Minibinder variants against a bacterial TfoX N-terminal domain-containing protein

The binder covers a patch of beta strands and surrounding loops on its target, a bacterial TfoX N-terminal domain-containing protein. This surface mixes methionines and other nonpolar side chains with lysines and exposed backbone groups.

Target sequence: MAKPEHTPDPEVVAAFDAMIAGVPGVVRKGAQMPYVSVNGNMFASISKANVIGLRLGKVDLAEFLEAFETISFEGVPGHFMKEYAAVPYTLLAQPDTLRAWFARSYAHASALKPKATKR

Starting sequence of the 93-residue helical minibinder: SEEERLKRIVAQLKRETIAFFKEKGALSEEILSLIDEALKEFVDKDLSVDEFFLDLYLKVANTPGLLDSEDVNVDDDDNFDFMERMLAEINAQ

Co-folded model of the target and the binder:
């Protein structure tokens, strides 16, 4: 059945906006599920559980998961996104750290094959 | 009734999702099968509409070889725009 409309947590949205500000020209999209993309490839989002997911290349992902003792991002209940790390809530108070990792995420996503939609 | 509403939403989601992939030139037998799987989970697990779309998005993204096909390489912005429109339409009913 259809569920009620979800409104993202304002504190998490503010942290997400502070994070993405580290890369000029990246624009937050989505109303219920905020996200950012480059060349048609999403690389960061806020889940309905109000967790920030950050897409990273293999080496950076392993480093992030260990450094912050976190796990893969759960985009839908019961479904984990293997290229994404869950950003721990305590990291939201460290915008300089988040922006540095966001820049790595952006660099990875920018190197992916651009997605194109046929007409 | 709630059962009748669910049937209408399922029918609407199926119709509109097929049309979306068809319009993007990305409709295939494999995409149709994934849509049917996502619809079954939507009903069986009582998912919300946005959860249905995210589940389908991940099914497509995780299917080996499917992302290498230009026919199924739909822009993520288009995917999420479509999801947002469907959420608005269904919530307005």
């Amino acid at each position: 059945m259809a569920k009620p409309e979800h409104t993202p947590d304002p504190e998490v949205v503010a942290a997400f906006d502070a994070m993405i500000a580290g890369v000029p020209g990246v624009v937050r999209k989505g109303a219920q599920m905020p996200y950012v993309s480059v060349n048609g490839n999403m690389f960061a989002s806020i889940s309905k559980a109000n967790v920030i997911g950050l897409r990273l290349g293999k080496v950076d992902l392993a480093e992030f998961l260990e450094a912050f003792e976190t796990i893969s991002f759960e985009g839908v209940p019961g479904h984990f996104m293997k290229e994404y790390a869950a950003v721990p809530y305590t990291l939201l108070a460290q915008p300089d750290t988040l922006r540095a990792w966001f820049a790595r995420s952006y660099a990875h996503a920018s190197a992916l094959k651009p997605k194109a939609t046929k007409r | 009734s709630e059962e009748e509403r669910l049937k209408r939403i399922v029918a609407q989601l199926k119709r509109e999702t097929i049309a979306f992939f068809k319009e993007k030139g990305a409709l295939s037998e494999e995409i149709l099968s994934l849509i049917d799987e996502a619809l079954k989970e939507f009903v069986d697990k009582d998912l919300s509409v946005d959860e249905f779309f995210l589940d389908l998005y991940l099914k497509v993204a995780n299917t080996p070889g499917l992302l290498d096909s230009e026919d199924v390489n739909v822009d993520d912005d288009d995917n999420f725009d479509f999801m947002e429109r469907m959420l608005a339409e269904i919530n307005a009913q």

All structures and binding effects here are computed rather than measured, so they may be mistaken. Each variant is made from the incumbent, the best design so far, and compared with it. Residues belong to the binder unless marked as the target's.

1. Q: If you try L6V+D46Y in the binder, what outcome for binding do you anticipate? A: A large predicted decline. Neither L6 in helix 1 nor loop residue D46 keeps a steady target contact, yet the variant cannot be placed reliably on the target. The contacts do not explain this, and the starting design stays.

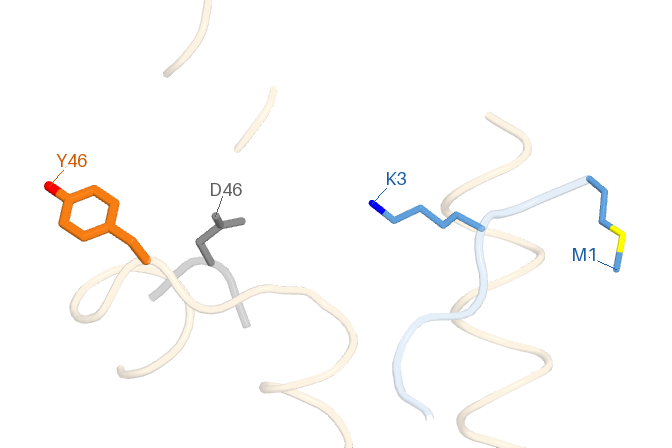
D46Y is shown with target M1 and K3, the old side chain gray, the new one orange and target residues blue. Dashes in these pictures mark polar contacts in a single prediction; a bond that most other predictions lack is treated as absent in the text.

2. Q: Is predicted binding increased, decreased or unchanged by D77W+N91Y? A: Greatly decreased. In helix 4, D77 forms a salt bridge with target K29 and hydrogen bonds with target Y35 and S37, while N91 only grazes target K3. The variant has no dependable pose and is dropped. Tryptophan probably suits that polar site poorly, though neither mutation is tested alone.

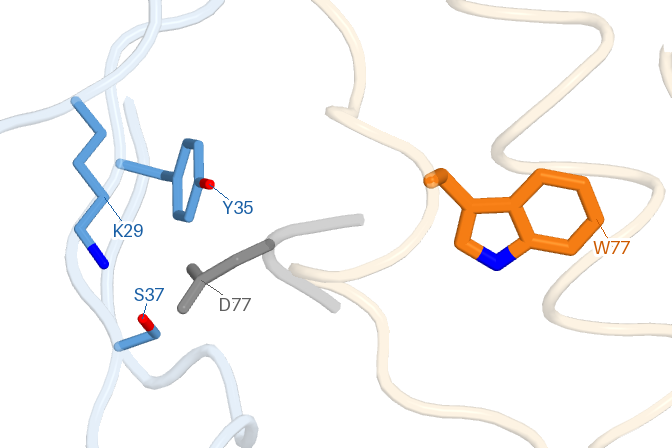
D77W is laid onto the earlier design's pose, with target K29, Y35 and S37.

3. Q: Does E84D improve predicted binding? A: No, it is roughly neutral. E84 in helix 4 hydrogen-bonds to the backbone of target A31 and Q32, and the shorter aspartate adds a bond to target M33. However, the pose shifts and D76 loses its hydrogen bonds to target G40 and M42. Gains and losses may cancel, and the incumbent stays.

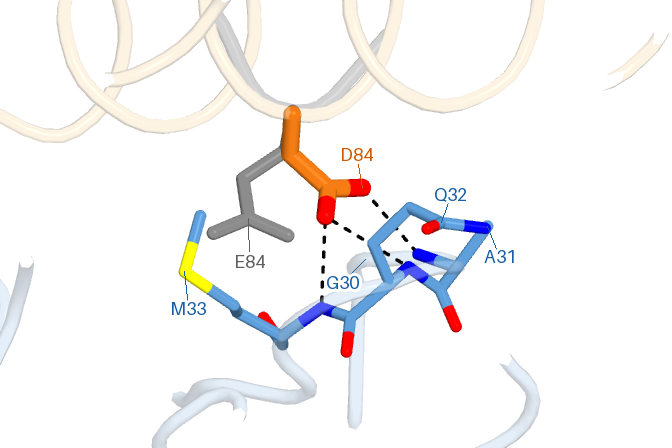
E84D is shown with target G30, A31, Q32 and M33, the old binder laid onto the new pose.

4. Q: If we swap in D46E+V74F, is the binder expected to hold on any differently? A: Yes, its predicted hold is far weaker. Both are loop positions: D46 has no lasting contact, and V74 brushes target K115, A116 and T117. Phenylalanine might crowd that stretch, but the variant yields no trustworthy pose to show it. Neither mutation is kept.

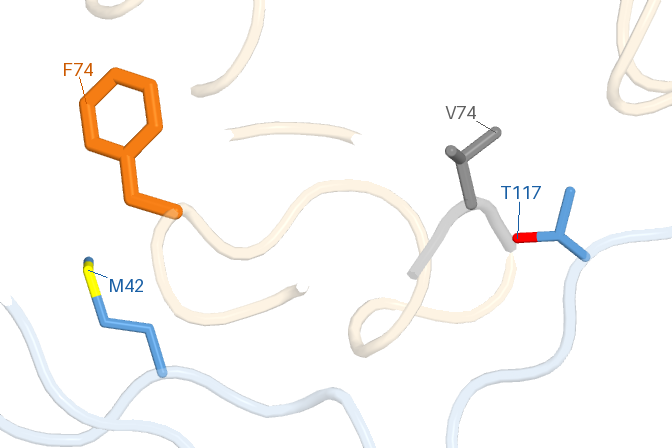
V74F is laid onto the earlier design's pose, with target M42 and T117.

5. Q: What would you anticipate for binding with L58I+D75T? A: A predicted improvement, and both are carried forward. In helix 3, I58 rests against target H79 and M81 as leucine does. Loop residue T75 keeps the contact with target G40 and adds target K115 and A116, while N62 now meets target K82. The broader packing plausibly helps, but the credit belongs to the pair.

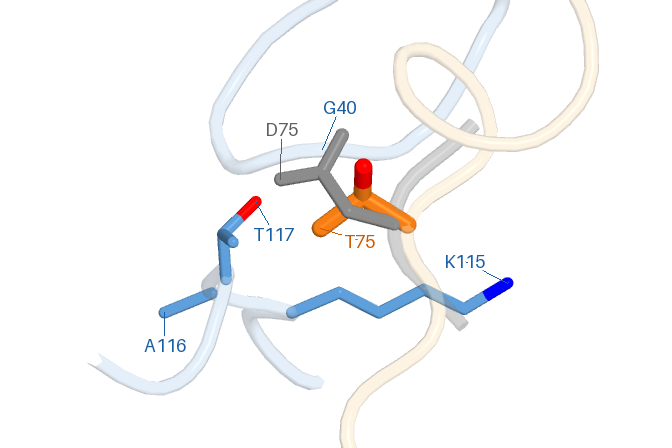
D75T is shown with target G40, K115, A116 and T117.

6. Q: On this incumbent, does E84D leave predicted binding increased, decreased or unchanged? A: Increased, and it is kept. Like glutamate, D84 touches target A31 and bonds to the backbone of target A31 and Q32, and L87 now reaches target Q32. Unlike in variant 3, D76 loses no bonds, which suggests that the shorter acid's value depends on the surrounding sequence.

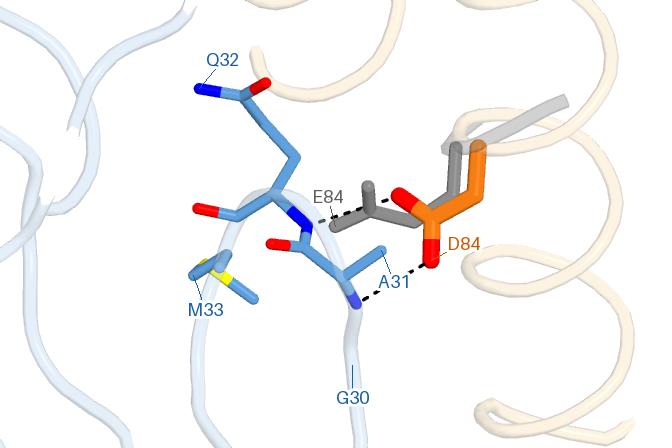
E84D is shown with target G30, A31, Q32 and M33.

7. Q: Does L47I+D55I improve modelled binding? A: Yes, and this becomes the incumbent. In helix 3, D55's hydrogen bond to target H79 gives way to isoleucine packing against target V76 and H79, and E51 also gains contact with target V76. Loop position 47 merely loses a faint touch on target M1. A nonpolar side chain at 55 seems to suit this patch, although its effect is not isolated.

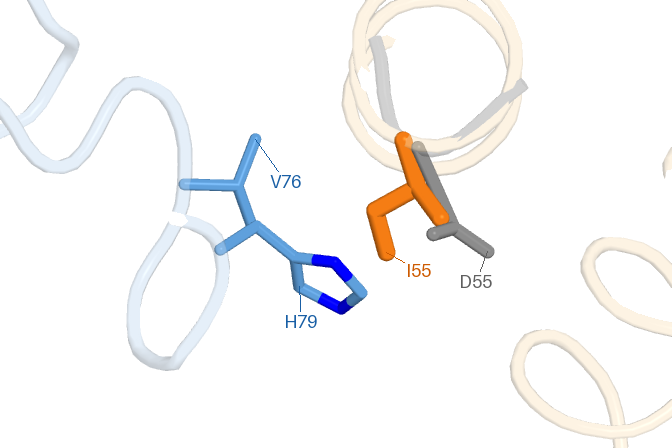
D55I is shown with target V76 and H79.

8. Q: With N73W+I90M, does the predicted hold on the target change? A: Not really, so the incumbent stays. Loop residue N73 skims target A116 and T117, whereas tryptophan lies against target K118. L67 gains a backbone hydrogen bond to target K115, but Y57 leaves target M81, perhaps an even trade. Position 90 stays out of regular contact.

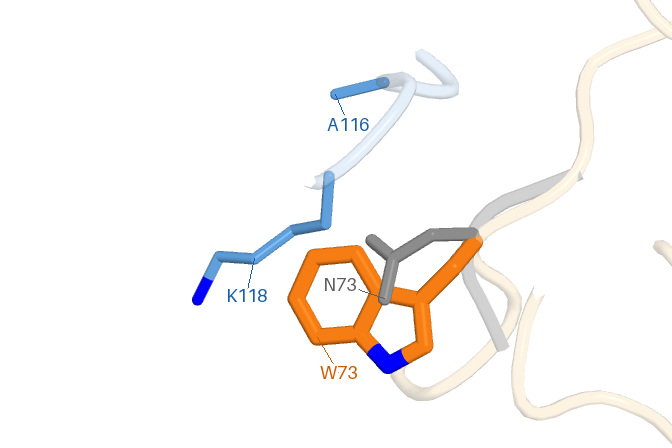
N73W is shown with target A116 and K118.

9. Q: If you try D50Y+Q93F, what do you expect for binding? A: Essentially no predicted change, and neither is kept. D50 in helix 3 has a salt bridge with target K48, while tyrosine spreads across target E5, H6, Q32, M33 and K48. The added packing may simply offset the lost charge pair. Terminal position 93 makes no steady contact either way.

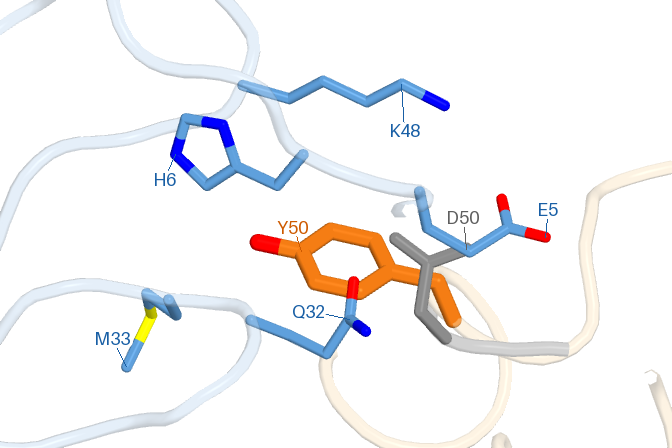
D50Y is shown with target E5, H6, Q32, M33 and K48.

10. Q: Is the computed effect of N73D increased, decreased or unchanged binding? A: Decreased, so it is dropped. Its light contacts move from target A116 and T117 to target N41, R55 and K115, with no salt bridge. In the shifted pose, T75 and D77 gain backbone hydrogen bonds, but Y57 leaves target M42 and M81, and D50 stops packing against target K48. The lost packing may outweigh the new bonds.

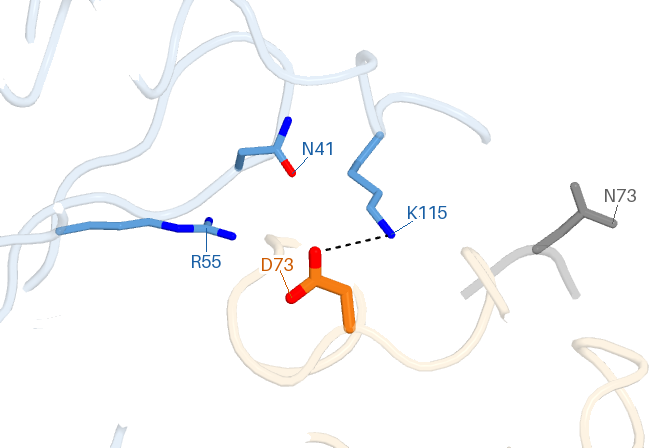
N73D is shown with target N41, R55 and K115, the old binder laid onto the new pose.

11. Q: Does D76Q+D77H+F80W+N91Q improve predicted binding? A: No, it makes it far worse. In the incumbent's helix 4, D76 pairs with target K115, D77 pairs with target K29, and F80 sits against target M33, Y35 and M42. N91 is peripheral. Removing both acids while enlarging the ring plausibly disrupts this cluster, but no reliable pose emerges and blame cannot be divided. The incumbent stands.

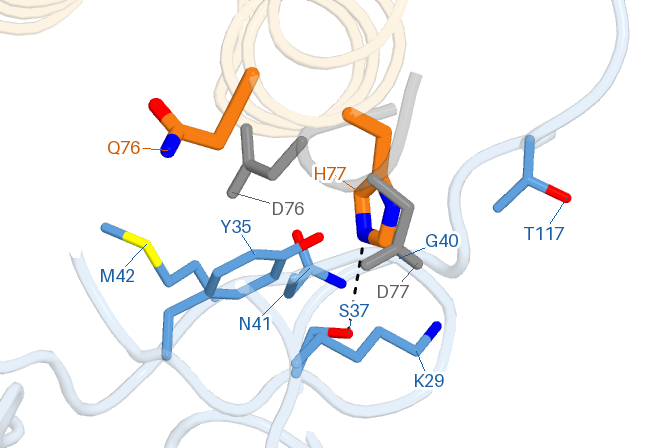
D76Q+D77H is shown with target K29, Y35, S37, G40, N41, M42 and T117.

12. Q: If we swap in N62D+I90M, does the modelled binder hold on differently? A: Not really, and neither is retained. N62 in helix 3 hydrogen-bonds to the backbone of target F80 and K82. Aspartate loses those bonds but keeps the packing and main-chain bond with target K82, while I58 leaves target G75 and H79. These losses apparently cost little, and M90 again has no steady partner.

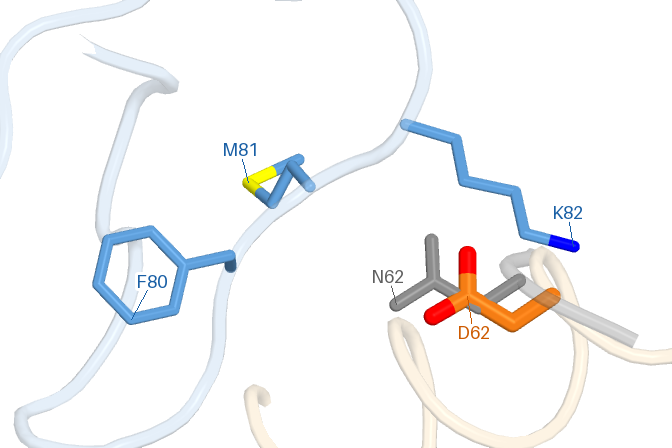
N62D is shown with target F80, M81 and K82.

13. Q: What binding outcome would you anticipate from E51Q+D76N? A: A steep predicted decline, so both are discarded. In helix 3, Q51 still touches target K48 but loses that salt bridge and the contact with target V76. N76 only grazes target G40, giving up D76's bonds to the backbone of target G40 and M42 and its salt bridge with target K115. Y57 and F80 lose packing too. Both mutations roughly preserve size, pointing to charge or hydrogen bonding at one or both sites.

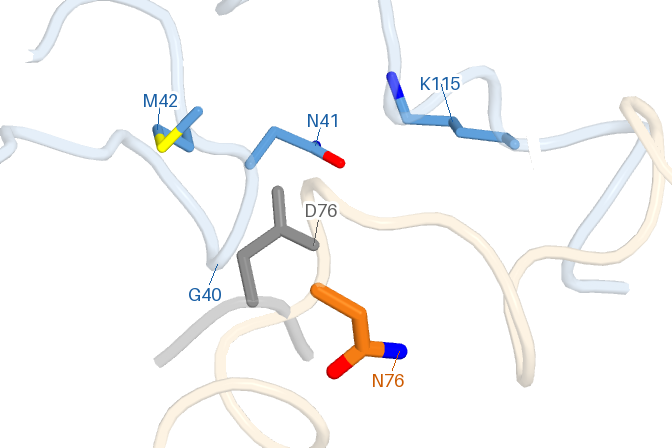
D76N is shown with target G40, N41, M42 and K115.

14. Q: Does R5A+L87S count as increased, decreased or unchanged predicted binding? A: Unchanged, and the incumbent remains. Position 5 in helix 1 has no steady contact in either form. In helix 4, serine touches target Q32 as leucine does, suggesting that bulk at 87 is dispensable. D50's packing moves from target K48 to target Q32.

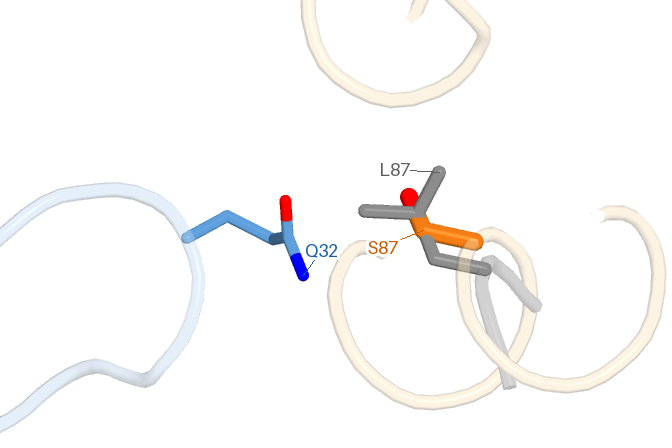
L87S is shown with target Q32.

15. Q: Does D76Y+N91V improve computed binding? A: No, it makes it much worse, and both are dropped. Tyrosine lies against target M42 and M81 but lacks D76's hydrogen bonds and salt bridge. The pose shifts, Y57 and F80 lose packing, and new contacts with target M1 and K3 do not compensate. Since N91 barely reaches the target, losing D76 is the likelier cause, consistent with variants 11 and 13.

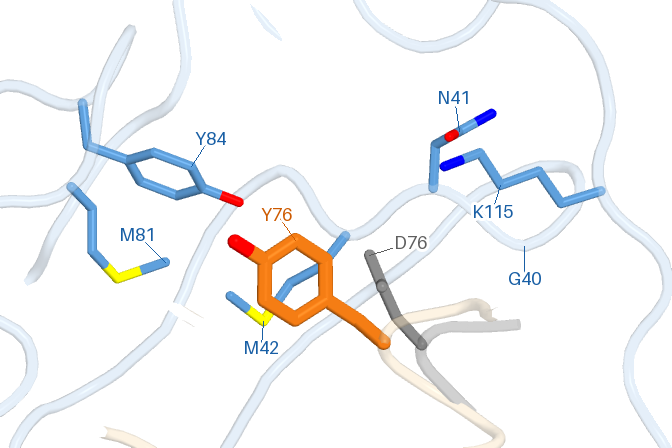
D76Y is shown with target G40, N41, M42, M81, Y84 and K115.

16. Q: With D50S+A61D+N73H+L87V, is the binder expected to hold on any differently? A: Yes, it is predicted to hold on better, and all four are kept. S50 trades the salt bridge for hydrogen bonds with target E5 and K48, and V87 adds target E5 to its contact with target Q32. H73 packs along target T117, K118 and R119, while D61, like alanine, has no steady contact. F42, I47 and S48 also engage the target's N-terminal segment. Removing the acid at 50 may let target E5 approach, though no mutation is isolated.

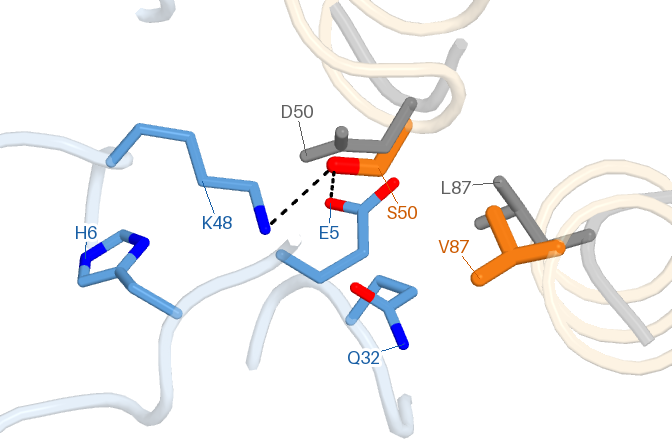
D50S+L87V is shown with target E5, H6, Q32 and K48.

17. Q: If you try L6F+I55V, what do you anticipate for binding? A: Essentially no predicted change, so the incumbent stays. Where L6 brushes target A2, phenylalanine settles against target M1 and A2. V55 keeps isoleucine's contacts with target V76 and H79, so either branched side chain seems adequate. The extra contacts bring no clear benefit.

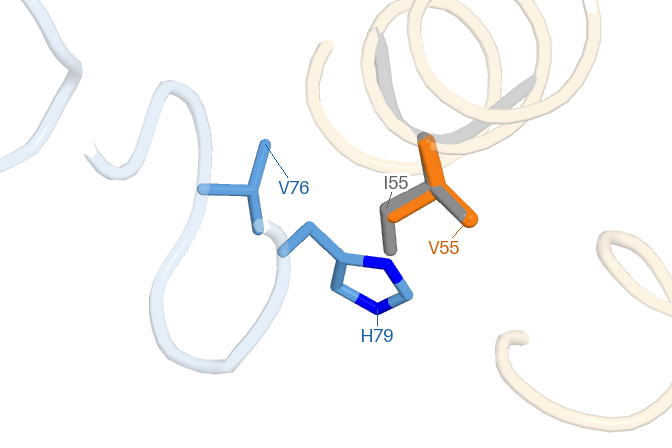
I55V is shown with target V76 and H79.

The best design is variant 16, which carries L47I+D50S+D55I+L58I+A61D+N73H+D75T+E84D+L87V. It is predicted to bind far better than the start, and its interface is modelled with confidence.

Final sequence: SEEERLKRIVAQLKRETIAFFKEKGALSEEILSLIDEALKEFVDKDISVSEFFLILYIKVDNTPGLLDSEDVHVTDDDNFDFMDRMVAEINAQ

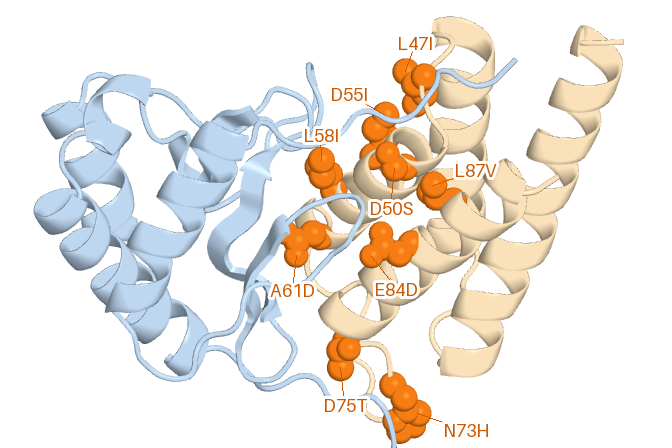
The final complex shows the target in pale blue and the binder in pale orange, with side chains that differ from the start as orange spheres.

The predictions favor an acidic anchor in helix 4: D76 for target K115 and the backbone of target G40 and M42, and D77 for target K29, Y35 and S37. Beside it, F80 covers target M33, Y35 and M42, and D84 bonds to the backbone of target A31 and Q32, an advantage seen once I58 and T75 are present.

Along helix 3, they favor nonpolar or aromatic side chains at 54, 55, 57 and 58, facing target M42, V76, H79 and M81. At the edges, small polar S50 and the loop residues H73 and T75 engage the target's two ends, though each is supported only in combination.

They argue against aspartate at 73 and against replacing D76 or D77. Variants altering D46 also fare badly, for unclear reasons and always alongside another mutation. Larger aromatic side chains at 6, 50 or 73 add contacts without a clear predicted gain.